# Variants of an antibody Fv against acetolactate synthase

The target is acetolactate synthase from Thiotrichales, possibly a single domain of it.

Target sequence: MQQKIYFISMTTENALSVLQRISSIFSRHRINIEQMNVFETANKGVSHFSLVLHSNDEKIQKVVRQLAKVIEVIDIQISNSMPITTEEATNKESLKVA

Starting heavy chain (HC) and light chain (LC), each numbered sequentially: VH: EVQLVESGGGLVQPGGSLRLSCAASGFKLRLRDMNWVRQAPGKGLEWVGQIGGTTKGSTTHYAESVKGRFTISRDDSKNSLYLQMNSLKTEDTAVYYCARLSLVASDEAYWGQGTTVTVSS VL: DIVMTQTPLSLSVTPGQPASISCKSSQSLLLPFGFSALNWVLQKPGQSPQRLIYEASFRDSGVPDRFSGSGSGTDFTLKISRVEAEDVGVYYCMQSRELFTFGQGTKLEIK

This is the structural model for those sequences.
């Protein structure tokens, strides 16, 4: 299958081992995470994840379904291009899943 | 265990007001998109409105049939969702459900048991 | 608004026989990355609604495999391979692409 670049944004509650559980989901599908940024948001106890990875639509669908089952995950957004602004992200192929 | 429990239904005259409550347990209500759905006697399900989680700015959306009359809010300290219904009409008679509805890929759809609102003279 | 249209609106089935419900949307429910914004919801007599199918074809936890969803774009089908007594109720399709809209419902009864 051809690989593409995907950008995944997630909002999560802070909890013990959330990072480990999210990382394990990508590993199980043999997806290498090229870039990951995590920071706490203005909402107390809520973190934001930004991920860059190479994959295909089939693997991304499977991984996103598993991420959506993680209790601490609040929102997931997928894009196939890096957003420079919020307006640019909405003008490209993107999807809010959760 | 996730639970949603509606309350506050009753009999009210046309033009009156009523406030419904939905107590949530097993999750932080403020972090989730929450919906009201109603069902008139003998009729199908009708989406009423939504309040987005705080990570989405708590934005609200309403069906045209209720816009301007109904207001969704929440109280984070009580982990509770509210539906303020004003200028009630007989066609607002229904069982009202609060629901955590899925957008796309999620196993996290939950419904309360409903509370009955009757708008009648 | 996306309009959801179900057929038939009422269905009477002999136990053990198949049932099929059609749902059509006024706009495509196909989403980027191959996702679908079509759900099936069952309301059994005297009960709250419960979701059966998400993304057109995925069964929720605890839903028997005699239930199957199919379709893409604007045309969707829910099938029950062998109807059982506990399957009675009203079946709704629901779009989740732009907020939420329900079909009119299909009442399933046992002959």
């Amino acid at each position: 299958m051809q690989q593409k670049i995907y950008f995944i944004s997630m909002t999560t509650e802070n909890a013990l081992s959330v990072l480990q559980r999210i990382s394990s989901i990508f590993s199980r599908h043999r997806i290498n995470i090229e870039q990951m940024n995590v920071f706490e948001t203005a909402n107390k106890g809520v973190s934001h994840f930004s991920l860059v990875l190479h994959s295909n639509d089939e693997k991304i669908q499977k991984v996103v379904r598993q991420l959506a089952k993680v209790i601490e995950v609040i929102d997931i957004q997928i894009s196939n291009s890096m957003p420079i602004t919020t307006e640019e992200a909405t003008n490209k192929e993107s999807l809010k899943v959760a | 265990e996730v639970q949603l429990v509606e309350s506050g239904g009753g009999l009210v005259q046309p033009g009156g007001s009523l406030r419904l409550s939905c107590a949530a347990s097993g999750f932080k209500l403020r972090l989730r998109d929450m919906n009201w759905v109603r069902q008139a006697p003998g009729k199908g399900l009708e989406w009423v409105g939504q309040i987005g989680g705080t990570t989405k700015g708590s934005t609200t959306h309403y069906a045209e049939s209720v816009k301007g009359r109904f207001t969704i809010s929440r109280d984070d300290s009580k982990n509770s969702l509210y539906l303020q219904m004003n200028s009630l009409k007989t066609e607002d008679t229904a069982v009202y459900y609060c629901a955590r509805l899925s957008l796309v890929a999620s196993d996290e759809a939950y419904w309360g048991q409903g509370t009955t609102v009757t708008v009648s003279s | 608004d996306i309009v959801m249209t179900q057929t038939p609106l009422s269905l009477s089935v002999t136990p053990g026989q198949p049932a099929s419900i059609s749902c059509k949307s006024s706009q495509s429910l196909l989403l980027p990355f191959g996702f679908s914004a079509l759900n099936w919801v069952l309301q059994k007599p005297g009960q709250s609604p419960q979701r059966l199918i998400y993304e057109a074809s995925f069964r929720d936890s605890g839903v028997p495999d005699r239930f199957s969803g199919s379709g893409s774009g604007t045309d969707f089908t829910l099938k029950i391979s062998r109807v059982e007594a506990e399957d009675v109720g009203v079946y709704y399709c629901m779009q989740s692409r732009e907020l939420f809209t329900f079909g009119q419902g299909t009442k399933l009864e046992i002959k």

All structures and outcomes described here come from computation, and none has been measured experimentally.

## 1. HC Lys56 to Tyr and LC Pro32 to Tyr

In the starting design, the first incumbent, HC Lys56 grazes target Asp75 and Ala98, while LC Pro32 rests against target Glu93 and Ser94. Predicted binding by the double tyrosine variant trails that of the incumbent by a wide margin. No reliable complex emerges, so contacts cannot show whether either ring is tolerated.

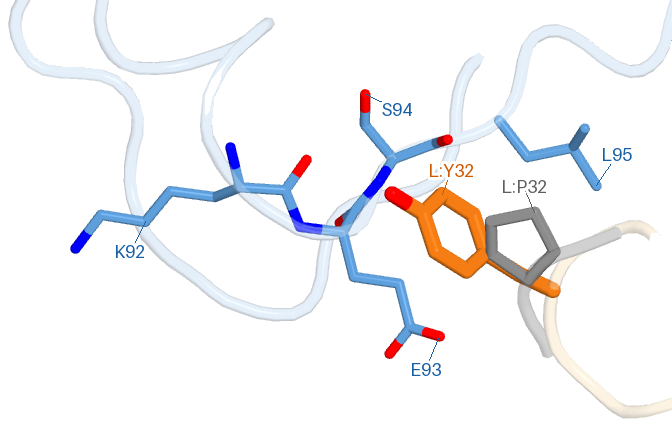
LC Pro32 to Tyr on the incumbent's pose, with the old side chain gray, the new one orange and target Lys92 through Leu95 blue. Dashes in these pictures mark polar contacts in a single prediction; a bond that most other predictions lack is treated as absent in the text.

## 2. HC Leu103 to Arg and HC Asp107 to Phe

Both positions lie in CDR-H3, where Leu103 brushes target Val97 and Ala98, and Asp107 forms a salt bridge with target Lys69. These mutations in the binder are predicted to strengthen binding, and the variant becomes the incumbent.

HC Phe107 settles against target Ala68, Val73 through Ile76, Val97 and Ala98, and HC Ser106 now meets target Arg65. HC Arg103 remains peripheral. Covering a largely nonpolar patch probably outweighs the lost salt bridge, although this variant does not separate the mutations.

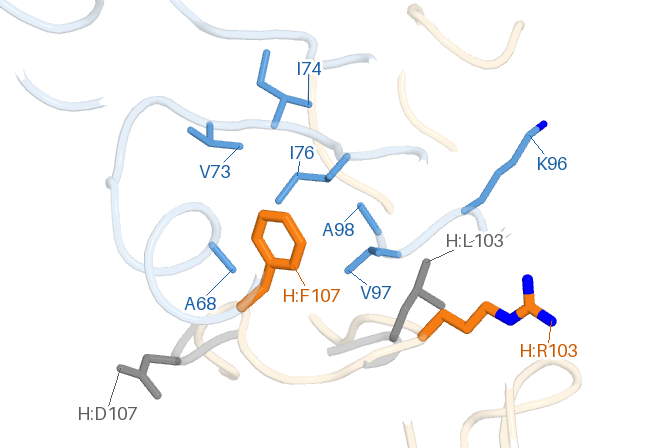
HC Leu103 to Arg and Asp107 to Phe, with target Ala68, Val73, Ile74, Ile76 and Lys96 through Ala98.

## 3. HC Arg103 to Val and HC Phe107 to Asp

HC Arg103 skims target Leu95 through Val97, and HC Phe107 covers the patch around target Val73. Should valine and aspartate replace them, recognition of the target is expected to deteriorate.

HC Val103 only grazes target Lys96, and HC Asp107 finds no lasting partner, failing to recover its earlier salt bridge. Loss of the ring's nonpolar contact is the likelier cause.

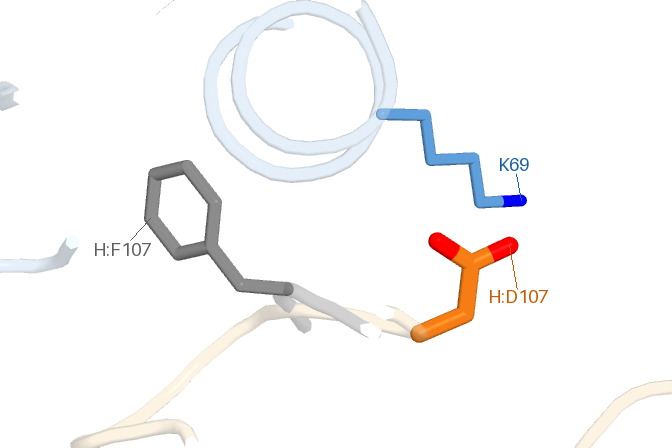
HC Phe107 to Asp, shown with target Lys69.

## 4. HC Ser102 to Val and HC Phe107 to Asp

Here, removal of the ring from the same patch is evaluated with a mutation at HC Ser102, which has no stable target contact. This binder is predicted to bind more weakly than the incumbent.

HC Val102 also goes unengaged, HC Asp107 scarcely reaches target Ala68, and HC Val104 leaves target Leu95. The added valine apparently cannot compensate for the uncovered surface.

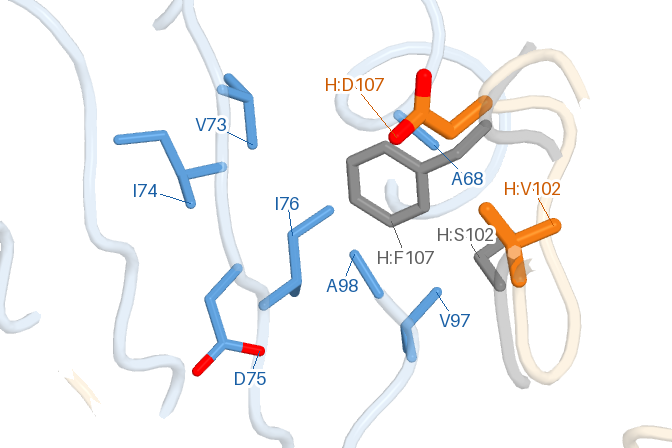
HC Ser102 to Val and Phe107 to Asp, with target Ala68, Val73 through Ile76, Val97 and Ala98.

## 5. LC Glu55 to Leu and LC Phe58 to Trp

Both CDR-L2 residues lie against Arg65 on a target helix, and Glu55 forms a salt bridge with it. There is reason to expect that leucine and tryptophan make binding much weaker.

The variant has no dependable binding mode. Leucine cannot pair with a charge, and tryptophan may crowd the arginine, so either could contribute.

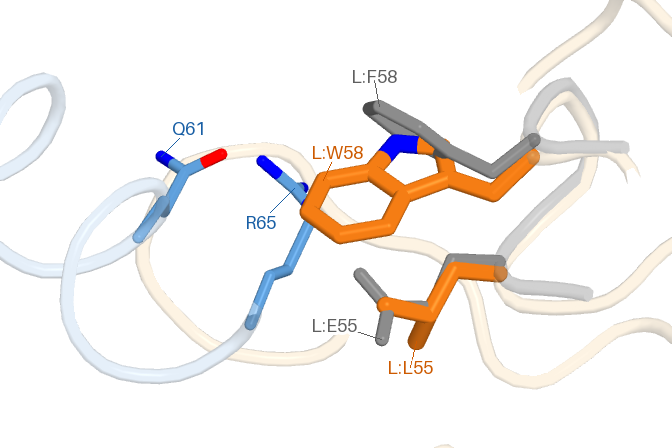
LC Glu55 to Leu and Phe58 to Trp on the incumbent's pose, beside target Gln61 and Arg65.

## 6. HC Lys28 to Tyr and LC Glu55 to Tyr

HC Lys28, in CDR-H1, pairs with target Glu13, as LC Glu55 does with target Arg65. With tyrosine at both positions, the binder's modelled hold on the target loosens greatly.

The Fv cannot be placed with confidence. Neutral tyrosine preserves neither salt bridge, which suggests that at least one of these charge pairs matters.

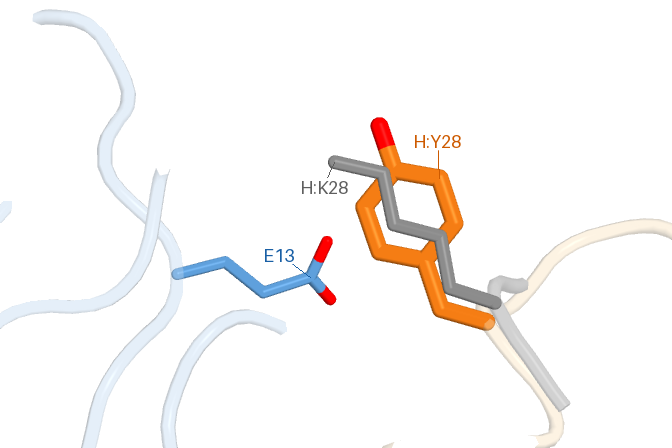
HC Lys28 to Tyr on the incumbent's pose, beside target Glu13.

## 7. LC Phe33 to Leu and LC Phe35 to Met

In CDR-L1, Phe33 spans target Tyr6, Asp57, Ile78 through Asn80 and Glu93 through Leu95, while Phe35 meets target Gln61, Val64, Ile78 and Leu95. Computed binding by this variant falls short of the incumbent's.

LC Leu33 keeps a backbone hydrogen bond to target Gln61 but otherwise reaches only target Tyr6, Ile60 and Ile78. LC Met35 retains just target Gln61. The pose shifts, and HC Phe107 loses target Val97 and Ala98. The broad aromatic faces probably bridge target segments that the replacements cannot span.

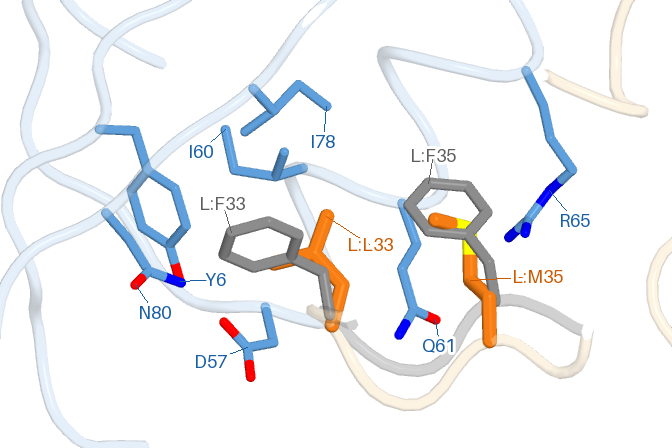
LC Phe33 to Leu and Phe35 to Met, with target Tyr6, Asp57, Ile60, Gln61 and Ile78.

## 8. HC Glu108 to Asp and HC Ala109 to Pro

Neither CDR-H3 residue touches the target consistently. These mutations leave predicted binding about as it is, and they are not carried forward.

HC Asp108 gains a salt bridge to target Lys69, which also hydrogen bonds to the HC Ser106 backbone. However, that lysine now lies near LC Arg51, and repulsion between the positive charges may offset the gains.

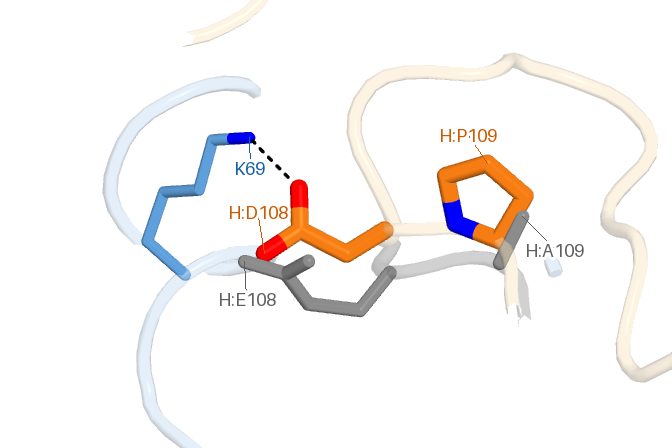
HC Glu108 to Asp and Ala109 to Pro, with target Lys69.

## 9. HC Phe107 to Asp and LC Phe58 to Gln

HC Phe107 occupies the nonpolar patch around target Val73, and LC Phe58 leans on target Arg65. Should both become polar, predicted recognition of the target will decline.

LC Gln58 still meets the arginine, whereas HC Asp107 merely brushes target Ala68. Together with variants 3 and 4, this points to the missing HC ring and leaves the glutamine's effect unresolved.

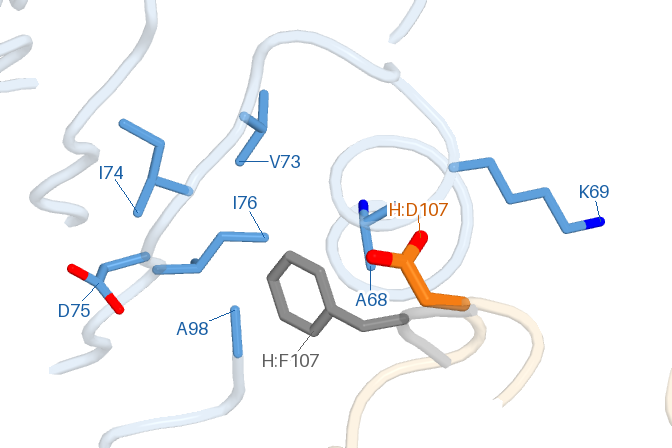
HC Phe107 to Asp, with target Ala68, Lys69, Val73 through Ile76 and Ala98.

## 10. LC Glu55 to Tyr and LC Phe58 to Trp

The acid and the ring that engage target Arg65 are both exchanged for larger aromatics. This binder is expected to bind far more weakly than the incumbent.

No trustworthy pose results. Variants 5 and 6 share this result and also remove LC Glu55, implicating its salt bridge, though none changes that residue alone.

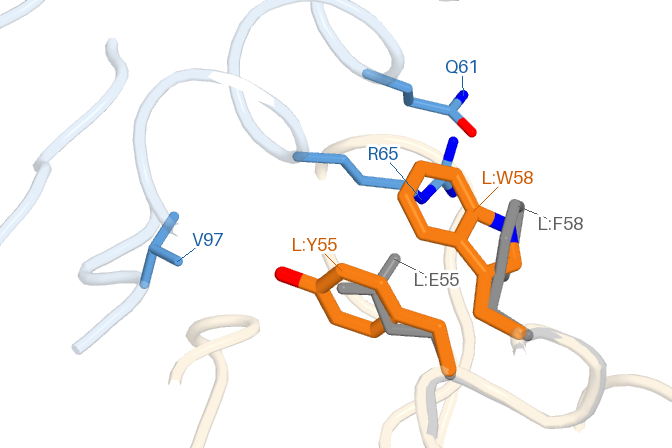
LC Glu55 to Tyr and Phe58 to Trp on the incumbent's pose, with target Gln61, Arg65 and Val97.

## 11. HC Ser106 to Arg and LC Gly34 to Ala

HC Ser106 sits against target Arg65, and LC Gly34 lightly touches target Gln61. The modelling gives reason to expect that these mutations make binding weaker.

LC Ala34 keeps the same faint contact, but HC Arg106 presses against target Lys69, and HC Val104 and Phe107 lose target Leu95 and Ile74, respectively. Another positive charge probably suits this basic helix face poorly.

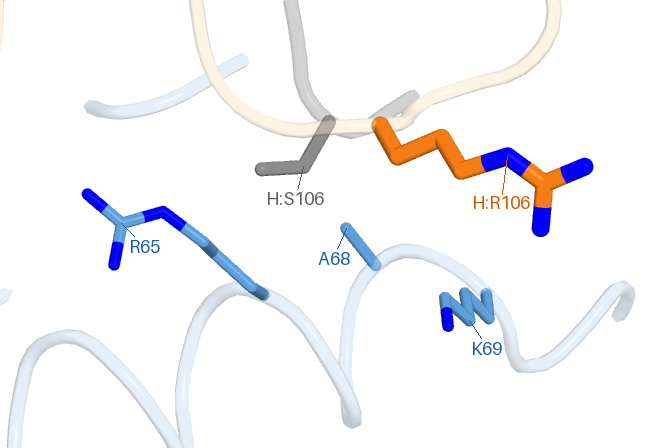
HC Ser106 to Arg, with target Arg65, Ala68 and Lys69.

## 12. HC Ser106 to Trp and LC Glu55 to Asp

Both original residues contact target Arg65. With a bulky ring and a shorter acid in their places, the binder's predicted hold loosens.

HC Trp106 reaches target Val64, Arg65, Leu95 and Val97, while LC Asp55 keeps the salt bridge without lying closely against the arginine. The contacts do not readily explain the decline; the ring may fit awkwardly, or the shorter acid may pair less well.

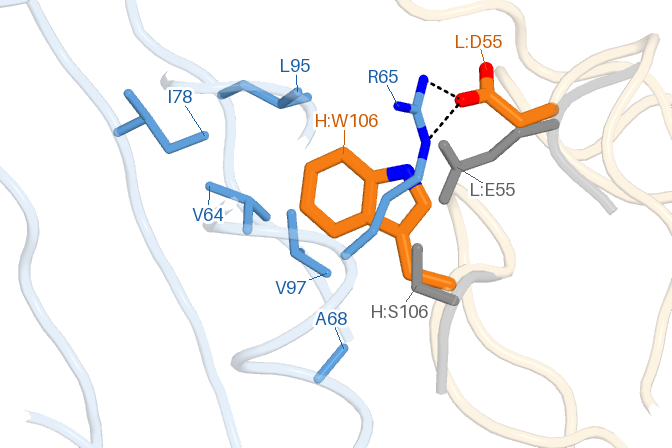
HC Ser106 to Trp and LC Glu55 to Asp, with target Val64, Arg65, Leu95 and Val97.

## 13. HC Phe107 to Leu and LC Phe58 to Tyr

HC Phe107 extends from target Ala68 across to Val97 and Ala98, and LC Phe58 flanks target Arg65. Modelled binding by this conservatively changed variant trails that of the incumbent.

LC Tyr58 adds a hydrogen bond to the arginine, but HC Leu107 leaves the patch for target Lys69. Hydrophobicity alone therefore seems insufficient at HC position 107, where the ring's size and flatness may matter.

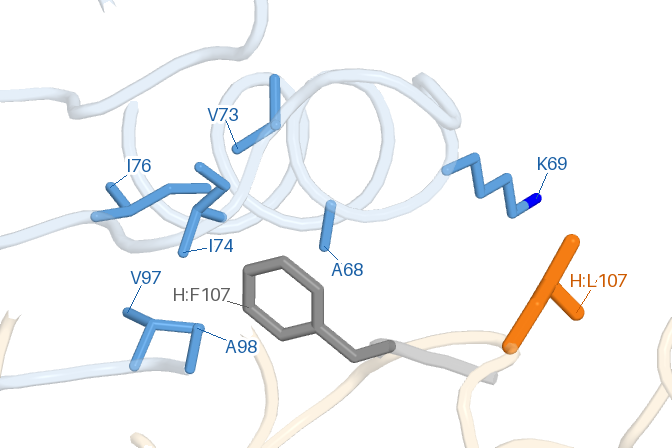
HC Phe107 to Leu, with target Ala68, Lys69, Val73, Ile76 and Ala98.

## 14. HC Ser106 to Gly and LC Ser36 to Thr

HC Ser106 abuts target Arg65, whereas LC Ser36, in CDR-L1, has no persistent target contact. These mutations strengthen predicted binding, and the variant becomes the incumbent.

HC Gly106 only skims target Ala68, but HC Ala105 now rests on target Val64 and Arg65, and HC Arg103 hydrogen bonds to the target Lys96 backbone. Some contacts lapse, including that of HC Phe107 with target Ile74. Glycine may let the loop settle against the helix, although an indirect contribution from LC Thr36, still unengaged, cannot be excluded.

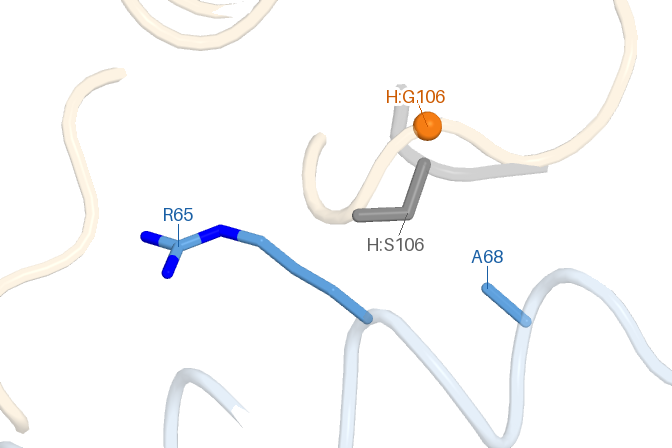
HC Ser106 to Gly, with target Arg65 and Ala68.

## 15. HC Phe107 to Ser and LC Phe35 to His

HC Phe107 now covers target Ala68, Val73, Ile76 and Ala98, while LC Phe35 meets target Gln61, Val64, Ile78 and Leu95. Should both mutations be made, recognition is expected to deteriorate sharply.

HC Ser107 keeps only target Ala68, and LC His35 loses target Ile78. Smaller, more polar side chains probably leave both hydrophobic surfaces poorly covered.

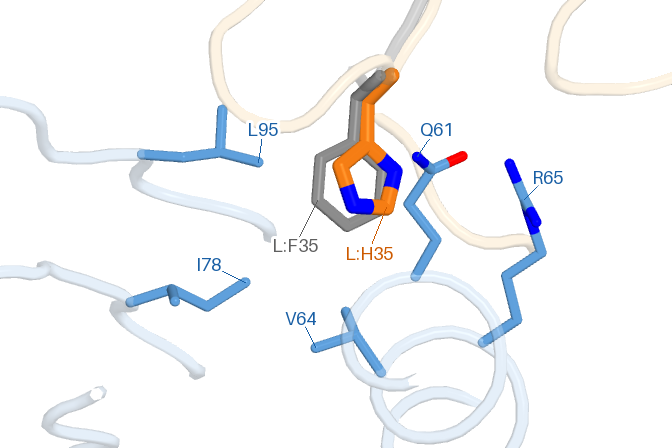
LC Phe35 to His, with target Gln61, Val64, Arg65, Ile78 and Leu95.

## 16. HC Leu31 to Asp and HC Phe107 to Asn

HC Leu31, in CDR-H1, nestles against target Glu13, Val46 and Ile74, and HC Phe107 covers the patch around target Val73. With polar replacements, this binder is computed to bind far more weakly than the incumbent.

HC Asp31 brings negative charge close to target Glu13, whose salt bridge with HC Lys28 disappears. HC Asn107 retains only target Ala68. Repulsion and lost nonpolar contact likely act together.

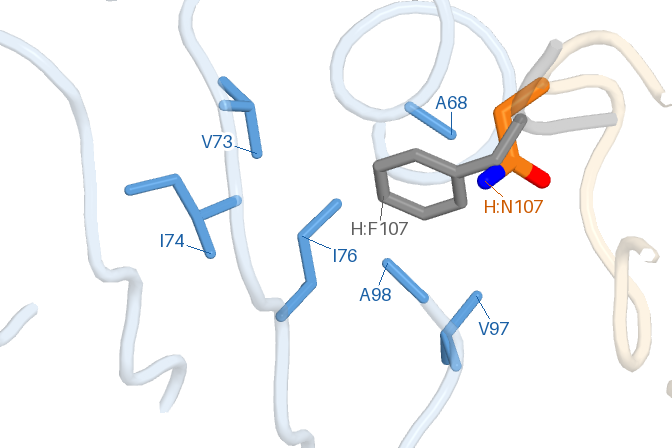
HC Phe107 to Asn, with target Ala68, Val73, Ile76 and Ala98.

## The final design and what the target favors

Variant 14 ranks best, with a confidently modelled interface and far stronger predicted binding than the start. It carries HC Leu103 to Arg, HC Ser106 to Gly, HC Asp107 to Phe and LC Ser36 to Thr.

Final sequences: VH: EVQLVESGGGLVQPGGSLRLSCAASGFKLRLRDMNWVRQAPGKGLEWVGQIGGTTKGSTTHYAESVKGRFTISRDDSKNSLYLQMNSLKTEDTAVYYCARLSRVAGFEAYWGQGTTVTVSS VL: DIVMTQTPLSLSVTPGQPASISCKSSQSLLLPFGFTALNWVLQKPGQSPQRLIYEASFRDSGVPDRFSGSGSGTDFTLKISRVEAEDVGVYYCMQSRELFTFGQGTKLEIK

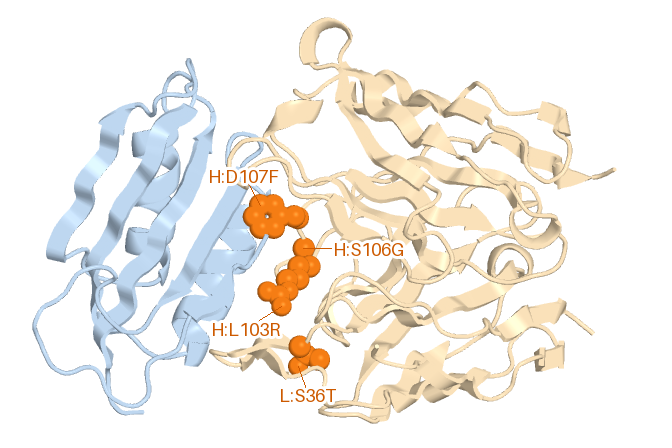
The final complex, with the target pale blue, the binder pale orange and side chains that differ from the start as orange spheres.

The predictions favor aromatic rings on the target's nonpolar surfaces: HC Phe107 against target Ala68, Val73 and Ile76, and LC Phe33 and Phe35 around target Ile78 and Leu95. They also favor complementary charges with hydrophobic neighbors: LC Glu55 and Phe58 at target Arg65, and HC Lys28 and Leu31 at target Glu13. A minimal residue appears preferable at HC position 106.

Because the mutations come in pairs, these individual preferences remain inferences. The predictions argue against smaller or polar replacements for HC Phe107 and the CDR-L1 rings, removal of the LC Glu55 charge, bulk at HC position 106, and like charges beside target Glu13 or Lys69.